# Fitting a minibinder around a phenylalanine loop

A phenylalanine sits in a loop of our target, a Peptidase A2 domain-containing protein from Sphingomonadaceae, and a helical minibinder of 63 residues is modelled against its ring. Every structure and outcome here comes from computational prediction of that interface, not from measurement.

The target: MSEINWSHDGRRITLPVRILRADNPFDLTFLDAVALVDTGATVSGIDQSIAEKLGLESLGKRPLQSAQGLGHTERYMFRIGLMPDGSDQASLPFIFDACYGFSLTGSEHFTALIGMDILRQCDFAIDRQSRCRLVFG

The starting binder: SLSVRNRQILELILQKIDRTPLKRVQKHLAEEAREDPEFAAFRGVEGADREEIRRRVRERLAQ

That phenylalanine is target Phe26, and binder Leu12, Ile13, Thr20 and His28 gather around it. The binder's first helix also runs past target Ala90, Ser91, Leu92, Ile95 and Asp97. All mutations are in the binder, and each mutant is built on and compared with the incumbent, the best design so far.

## The first helix and its neighbours

Problem: How would p.Glu11Arg + p.Leu12Ala + p.Thr20Ile + p.Arg24Tyr change the interaction with the target?

Solution: It would weaken it greatly, by prediction. In the incumbent, Leu12 rests against target Phe26, Leu92 and Ile95, Thr20 against Phe26 and Arg24 against target Pro25, while Glu11 grazes Leu92. The mutant cannot be placed reliably. Alanine probably leaves a hydrophobic gap, but the four effects cannot be separated.

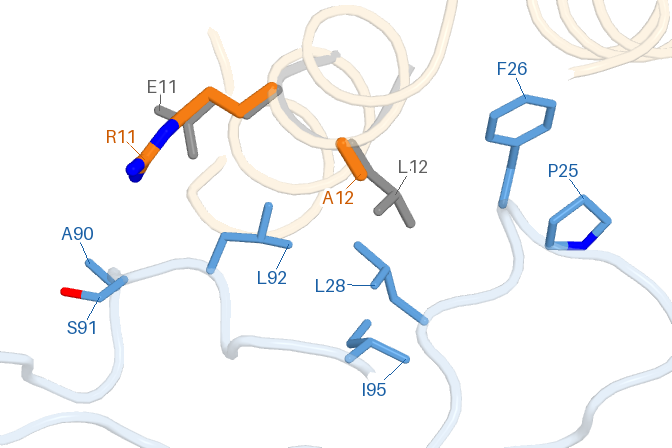
Mutations p.Leu12Ala and p.Glu11Arg are laid onto the incumbent's pose, with old side chains gray, new ones orange, and target residues such as Phe26, Leu92 and Ile95 blue. These views use one predicted model apiece and draw its polar contacts as dashes; only those that persist from model to model count as bonds in the text.

Problem: Is the p.Val4Tyr mutant a stronger binder?

Solution: No, it is predicted to be weaker. Val4, near the start of the first helix, touches target Ala90, and with tyrosine no dependable binding mode emerges. The aromatic ring may be too bulky beside that target loop.

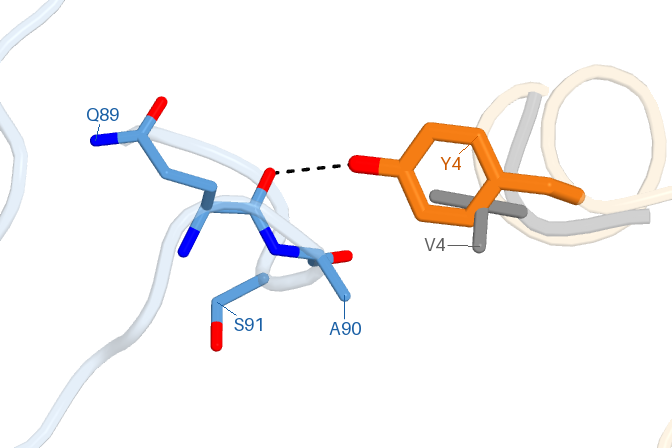
Mutation p.Val4Tyr is shown beside target Gln89, Ala90 and Ser91.

Problem: Hypothetically, would p.Lys16Tyr make this binder worse or better?

Solution: Far worse, in the model. Lys16, further along the helix, forms a salt bridge with target Asp97. Tyrosine offers that carboxylate no positive charge, which may be why the mutant's placement becomes uncertain.

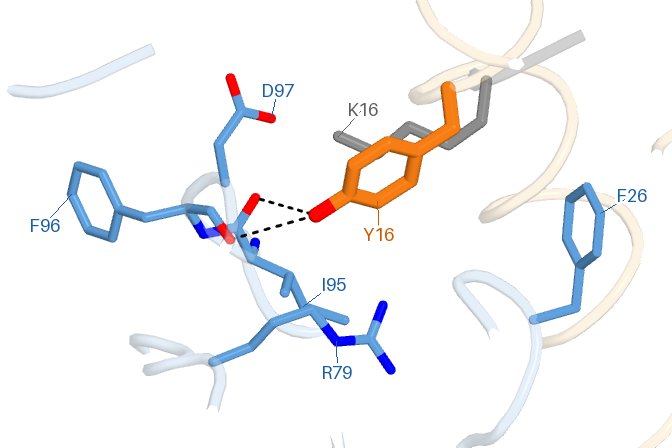
Mutation p.Lys16Tyr appears with target Phe26, Ile95 and Asp97.

Problem: What happens to binding if we go with p.Gln8Ser?

Solution: Predicted binding gets weaker. Binder Gln8 hydrogen-bonds to the backbone of target Ala90 and Ser91 and lies against Leu92. Serine is also polar but probably too short to span that distance, and the mutant finds no convincing position.

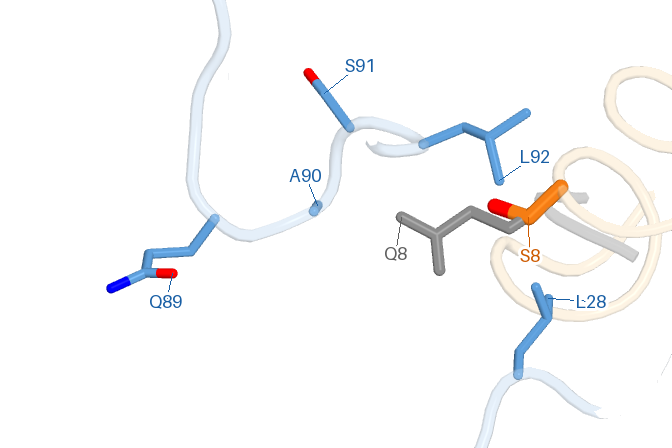
Mutation p.Gln8Ser is drawn near target Ala90, Ser91 and Leu92.

Problem: Would the p.Glu11Pro mutant outcompete the incumbent for the target?

Solution: No, it is expected to lose. Binder Glu11 only brushes target Leu92, yet the mutant has no trustworthy pose. The likely trouble is the helix itself, since proline lacks the amide hydrogen that helical hydrogen bonding needs.

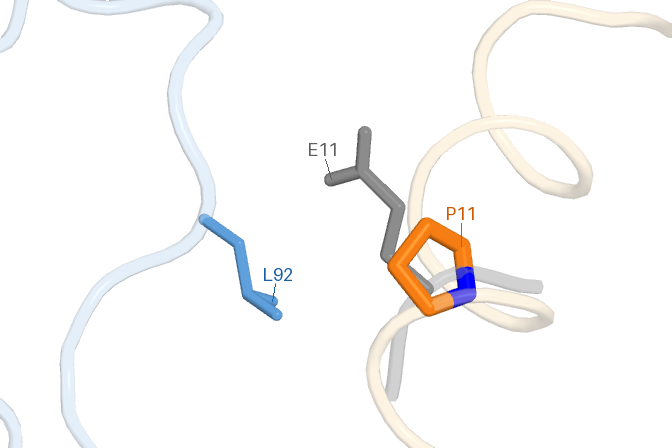
Mutation p.Glu11Pro is shown next to target Leu92.

Problem: How would p.Leu12Met change the interaction?

Solution: It would weaken it, the model suggests. Binder Leu12 sits among target Phe26, Leu92 and Ile95, whereas methionine leaves the complex ill defined. Both are hydrophobic, so leucine's branched shape appears to matter as well.

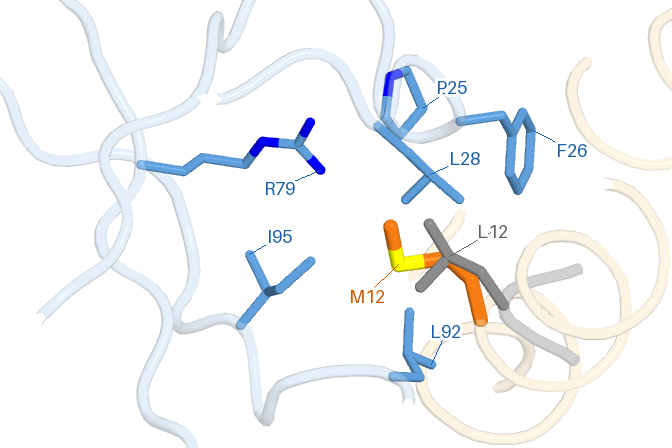
Mutation p.Leu12Met is drawn among target Phe26, Leu92 and Ile95.

Problem: Is the p.Val4Arg + p.Arg5Met + p.Leu12Arg + p.His28Phe mutant a stronger binder?

Solution: No, its computed binding is much weaker. In the incumbent, Val4 meets target Ala90, Arg5 skims target Leu28, and Leu12 and second-helix His28 both touch target Phe26. No reliable arrangement replaces this. A charge in Leu12's hydrophobic seat is a plausible cause, though the other mutations may contribute.

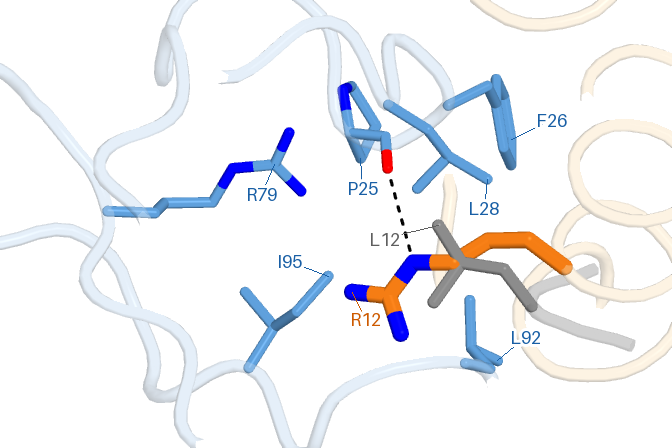
Mutation p.Leu12Arg appears with target Phe26, Leu92 and Ile95.

Problem: Would p.Arg5Lys + p.Ile13Thr + p.Lys16Thr + p.Arg19Tyr make binding worse or better?

Solution: Much worse, by prediction, and the pose is unresolved. Position 5, at the fringe of target Leu28, keeps its charge, but position 13 becomes more polar beside target Phe26. Binder Lys16 and Arg19 both pair with target Asp97, so removing both charges is probably costly.

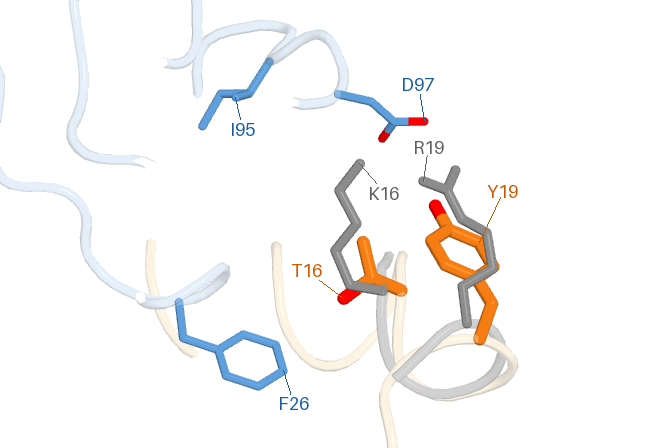
Mutations p.Lys16Thr and p.Arg19Tyr are laid onto the incumbent's pose near target Phe26, Ile95 and Asp97.

## The connecting loop and the flanking helices

Problem: What happens to binding with p.Thr20Val?

Solution: It improves in the model. Thr20, in the loop after the binder's first helix, touches target Phe26; valine keeps that contact and adds target Pro25. The two side chains are nearly the same shape, so a methyl seems to suit these nonpolar rings better than a hydroxyl. This mutant becomes the incumbent.

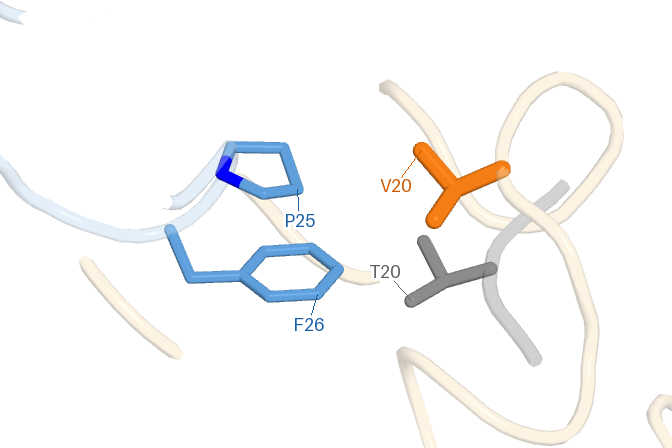
Mutation p.Thr20Val is shown against target Pro25 and Phe26.

Problem: Would p.Glu11Arg + p.Leu12Gln + p.Gln15Met + p.Arg19Leu outcompete the incumbent?

Solution: No, it is predicted to lose heavily. In this incumbent, Glu11 leans on target Leu92, and Leu12 reaches target Leu28 besides its earlier partners. Binder Gln15 touches target Phe94 and hydrogen-bonds to the Ile95 backbone, while Arg19 pairs with target Asp97. The mutant has no clear placement, perhaps because hydrophobic packing and charge pairing suffer together.

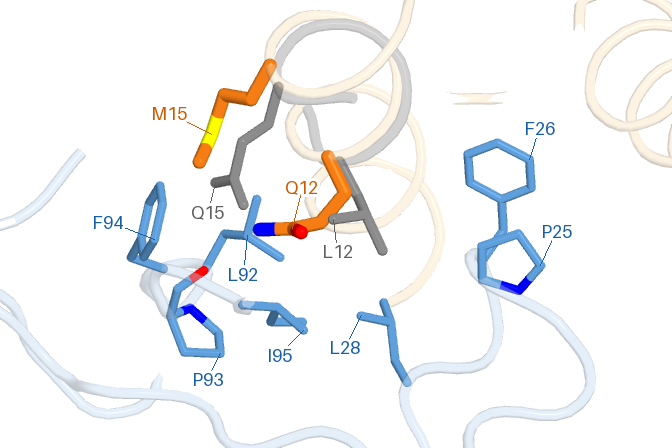
Mutations p.Leu12Gln and p.Gln15Met are laid onto the incumbent's pose by target Phe26, Leu92, Phe94 and Ile95.

Problem: How would p.Glu35Arg change the interaction?

Solution: It likely wouldn't, according to the prediction. Position 35, in the second helix, makes no lasting target contact with either side chain, so reversing its charge seems to matter little. The incumbent keeps Glu35.

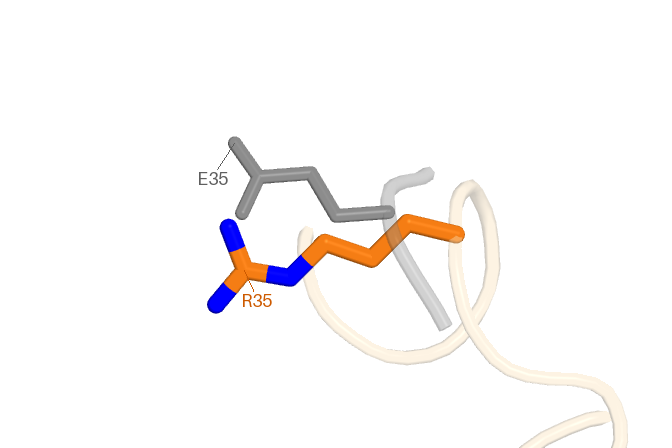
Mutation p.Glu35Arg is shown with no target residue close enough to draw.

Problem: Is the p.Lys16Arg mutant a stronger binder?

Solution: No, it is modelled as weaker. Arginine preserves both lysine's salt bridge to target Asp97 and its hydrogen bond to the target Ile95 backbone. Next door, however, binder Gln15 loses its contacts with target Phe94 and Ile95. The larger charged group may shift the local fit, but the contacts don't settle the cause.

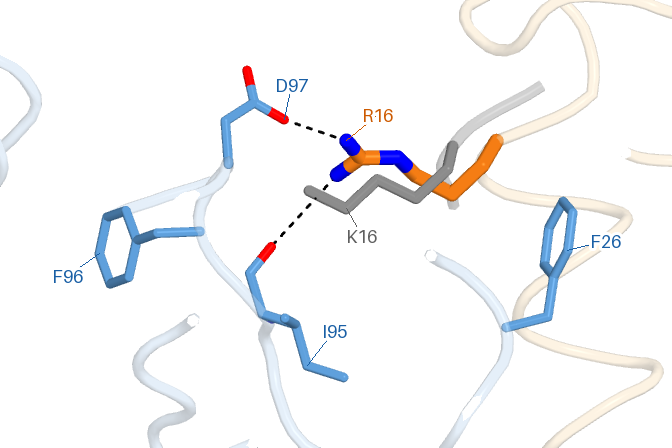
Mutation p.Lys16Arg appears beside target Ile95, Phe96 and Asp97.

Problem: Hypothetically, would p.Glu32Tyr make this binder worse or better?

Solution: Far better, by prediction. Glu32, in the second helix, has no stable partner on the target, whereas tyrosine hydrogen-bonds to target Asn24. Binder His28 now also rests on Asn24, which suggests a fuller grip on the Phe26 loop. Binder Gln15 lets go of target Phe94 and Ile95 here too, so those contacts appear dispensable. This mutant is the new incumbent.

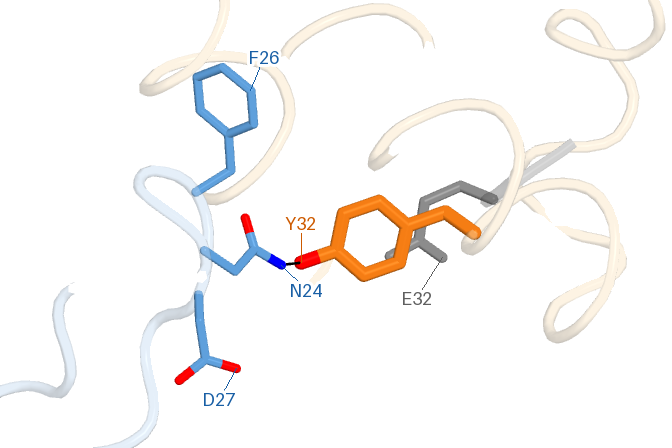
Mutation p.Glu32Tyr is drawn with target Asn24, Phe26 and Asp27.

## The hydrophobic centre and its rim

Problem: What happens if we go with p.Glu11Lys + p.Gln15Ala + p.Lys16Ala + p.Arg19His?

Solution: Computed binding gets much weaker, with no credible pose. Binder Glu11 and Gln15 hardly reach target Leu92, but Lys16 and Arg19 hold target Asp97, and Lys16 also bonds to the Ile95 backbone. Alanine is uncharged and histidine mostly so at neutral pH, making the salt bridges the likeliest loss.

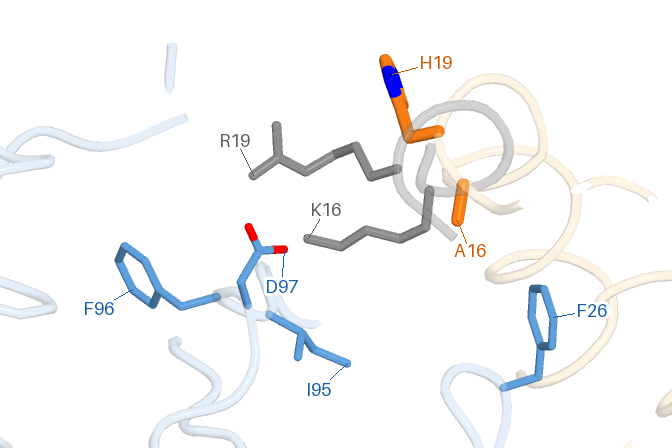
Mutations p.Lys16Ala and p.Arg19His are shown near target Ile95 and Asp97.

Problem: Would the p.Ile13Met mutant outcompete the incumbent?

Solution: Plausibly not; they look evenly matched in the model. Either side chain lies against target Phe26, so this first-helix position seems to allow some freedom of hydrophobic shape. Ile13 stays.

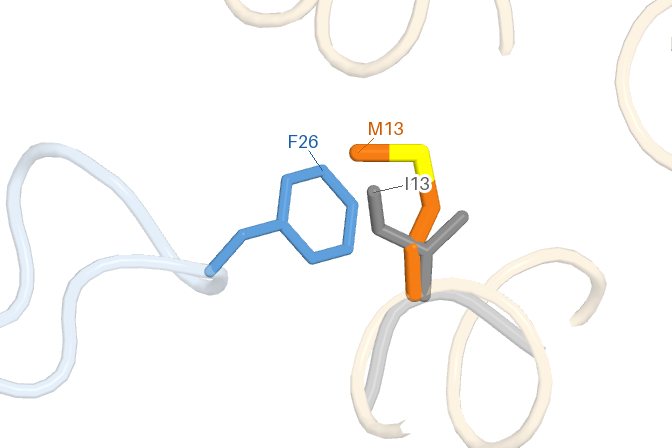
Mutation p.Ile13Met appears against target Phe26.

Problem: With Tyr32 now in the binder, how would p.Glu35Arg change the interaction?

Solution: Little change is predicted. Although position 35 lies about a helical turn from Tyr32, neither glutamate nor arginine engages the target consistently. The mutation is not carried forward.

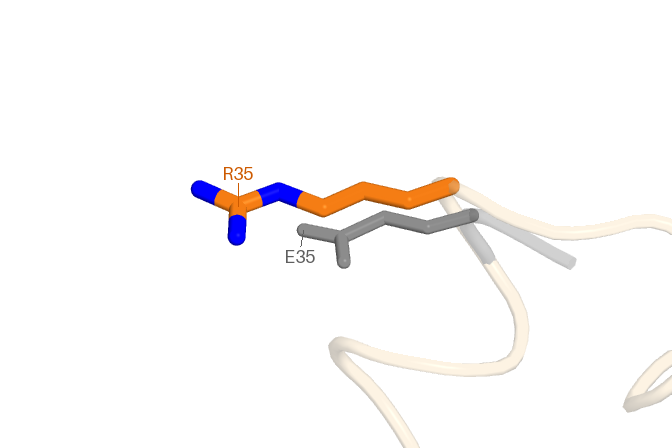
Mutation p.Glu35Arg is drawn with no target residue in range.

Problem: Is the p.Leu12Thr mutant a stronger binder?

Solution: No, it is expected to be far weaker. Threonine still touches target Phe26 but gives up Leu92 and Ile95. Binder Ile9 also leaves target Leu28, and Lys16 loses its bonds to target Ile95 and Asp97. A shorter, more polar residue at the centre apparently loosens the helix on both sides.

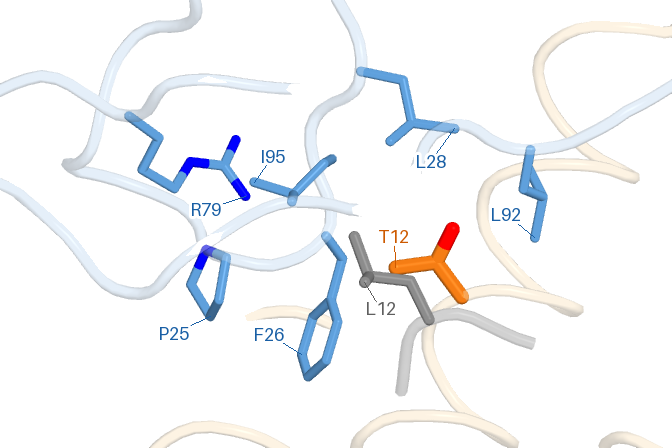
Mutation p.Leu12Thr is shown among target Phe26, Leu28, Leu92 and Ile95.

Problem: Would p.Ile9Thr + p.Val20Ile + p.Tyr32Phe + p.Glu35Lys make binding worse or better?

Solution: Much worse, as computed. Thr9 only skims target Leu28 and Phe26, where isoleucine rests on Leu28. Phe32 lacks tyrosine's hydroxyl and trades the bond to target Asn24 for contact with Phe26. Ile20 retains target Pro25 and Phe26, and position 35 stays unengaged. Elsewhere, binder Arg5 and Leu12 gain target Leu28, but Leu12 and Lys16 lose target Ile95, and His28 loses Phe26. Positions 9 and 32 are the main suspects, though neither mutation is tested alone.

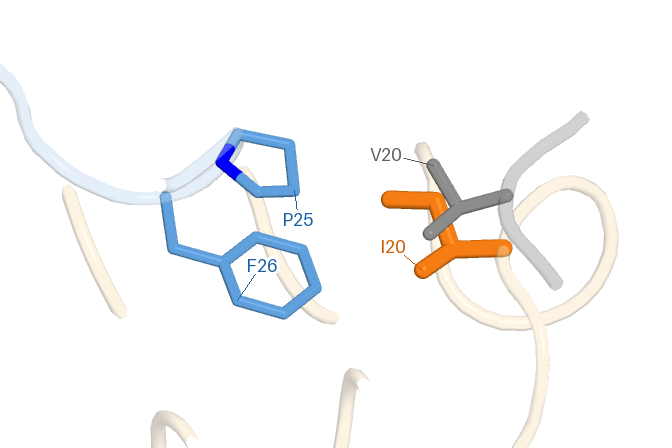
Mutation p.Val20Ile appears beside target Pro25 and Phe26.

Problem: What happens to binding with p.Val4Ala + p.Glu11Val + p.Glu38Gln + p.Glu59Ala?

Solution: It is predicted to improve. Val11 settles onto target Leu92, which glutamate only grazes, while Ala4 gives up target Ala90. Position 38, in a loop, and position 59, in the third helix, have no steady target partner before or after. Binder His28 gains a hydrogen bond to the target Asp23 backbone, Gln8 loses its bond to target Ser91, and Leu12 leaves Leu92. Valine's hydrophobic contact may explain the gain, but no mutation can be credited alone. All four are kept.

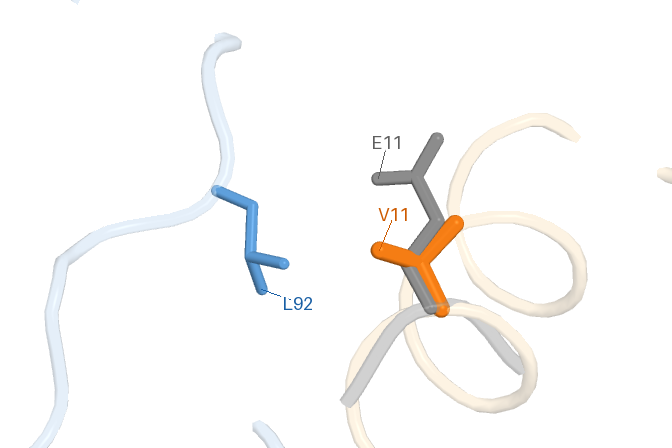
Mutation p.Glu11Val is drawn next to target Leu92.

## The whole interface

The best design carries p.Val4Ala + p.Glu11Val + p.Thr20Val + p.Glu32Tyr + p.Glu38Gln + p.Glu59Ala. Its interface is modelled with confidence, and its predicted binding is far better than the starting binder's.

Its sequence: SLSARNRQILVLILQKIDRVPLKRVQKHLAEYAREDPQFAAFRGVEGADREEIRRRVRARLAQ

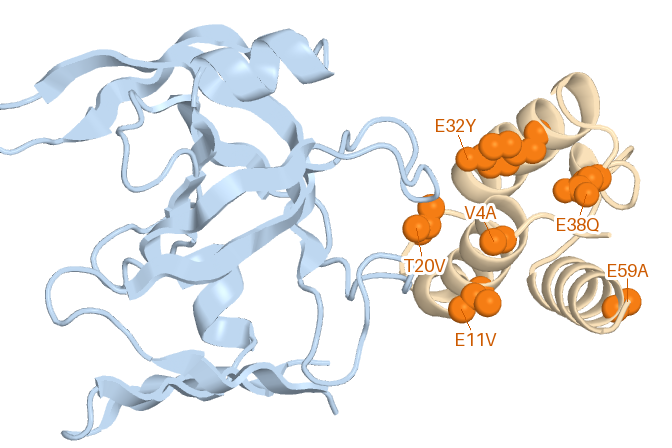
The final complex shows the target in pale blue and the binder in pale orange, with side chains that differ from the start as orange spheres.

So what does this target want? Around its Pro25 and Phe26, the predictions favor a nonpolar surface: leucine at binder position 12, isoleucine or methionine at 13, and valine over threonine at 20, with binder Val25 alongside. Binder Ile9 and Val11 extend that surface to target Leu28 and Leu92.

At the rim, they favor polar side chains with enough reach. Binder Lys16 and Arg19 pair with target Asp97, with lysine preferred at 16. Gln8 bonds to the backbone of target Ala90, and Tyr32 to target Asn24. In the final model, binder Arg24 and His28 also bond to the backbone of the target's Phe26 loop, and Arg5 to target Asp27 and Thr29, though no single mutation tests those roles.

The predictions discourage replacing binder Leu12, even with methionine, or removing the positive charges facing target Asp97. They also count against serine at position 8, proline at 11 and tyrosine at 4, while reversing the charge at 35 is expected to gain nothing.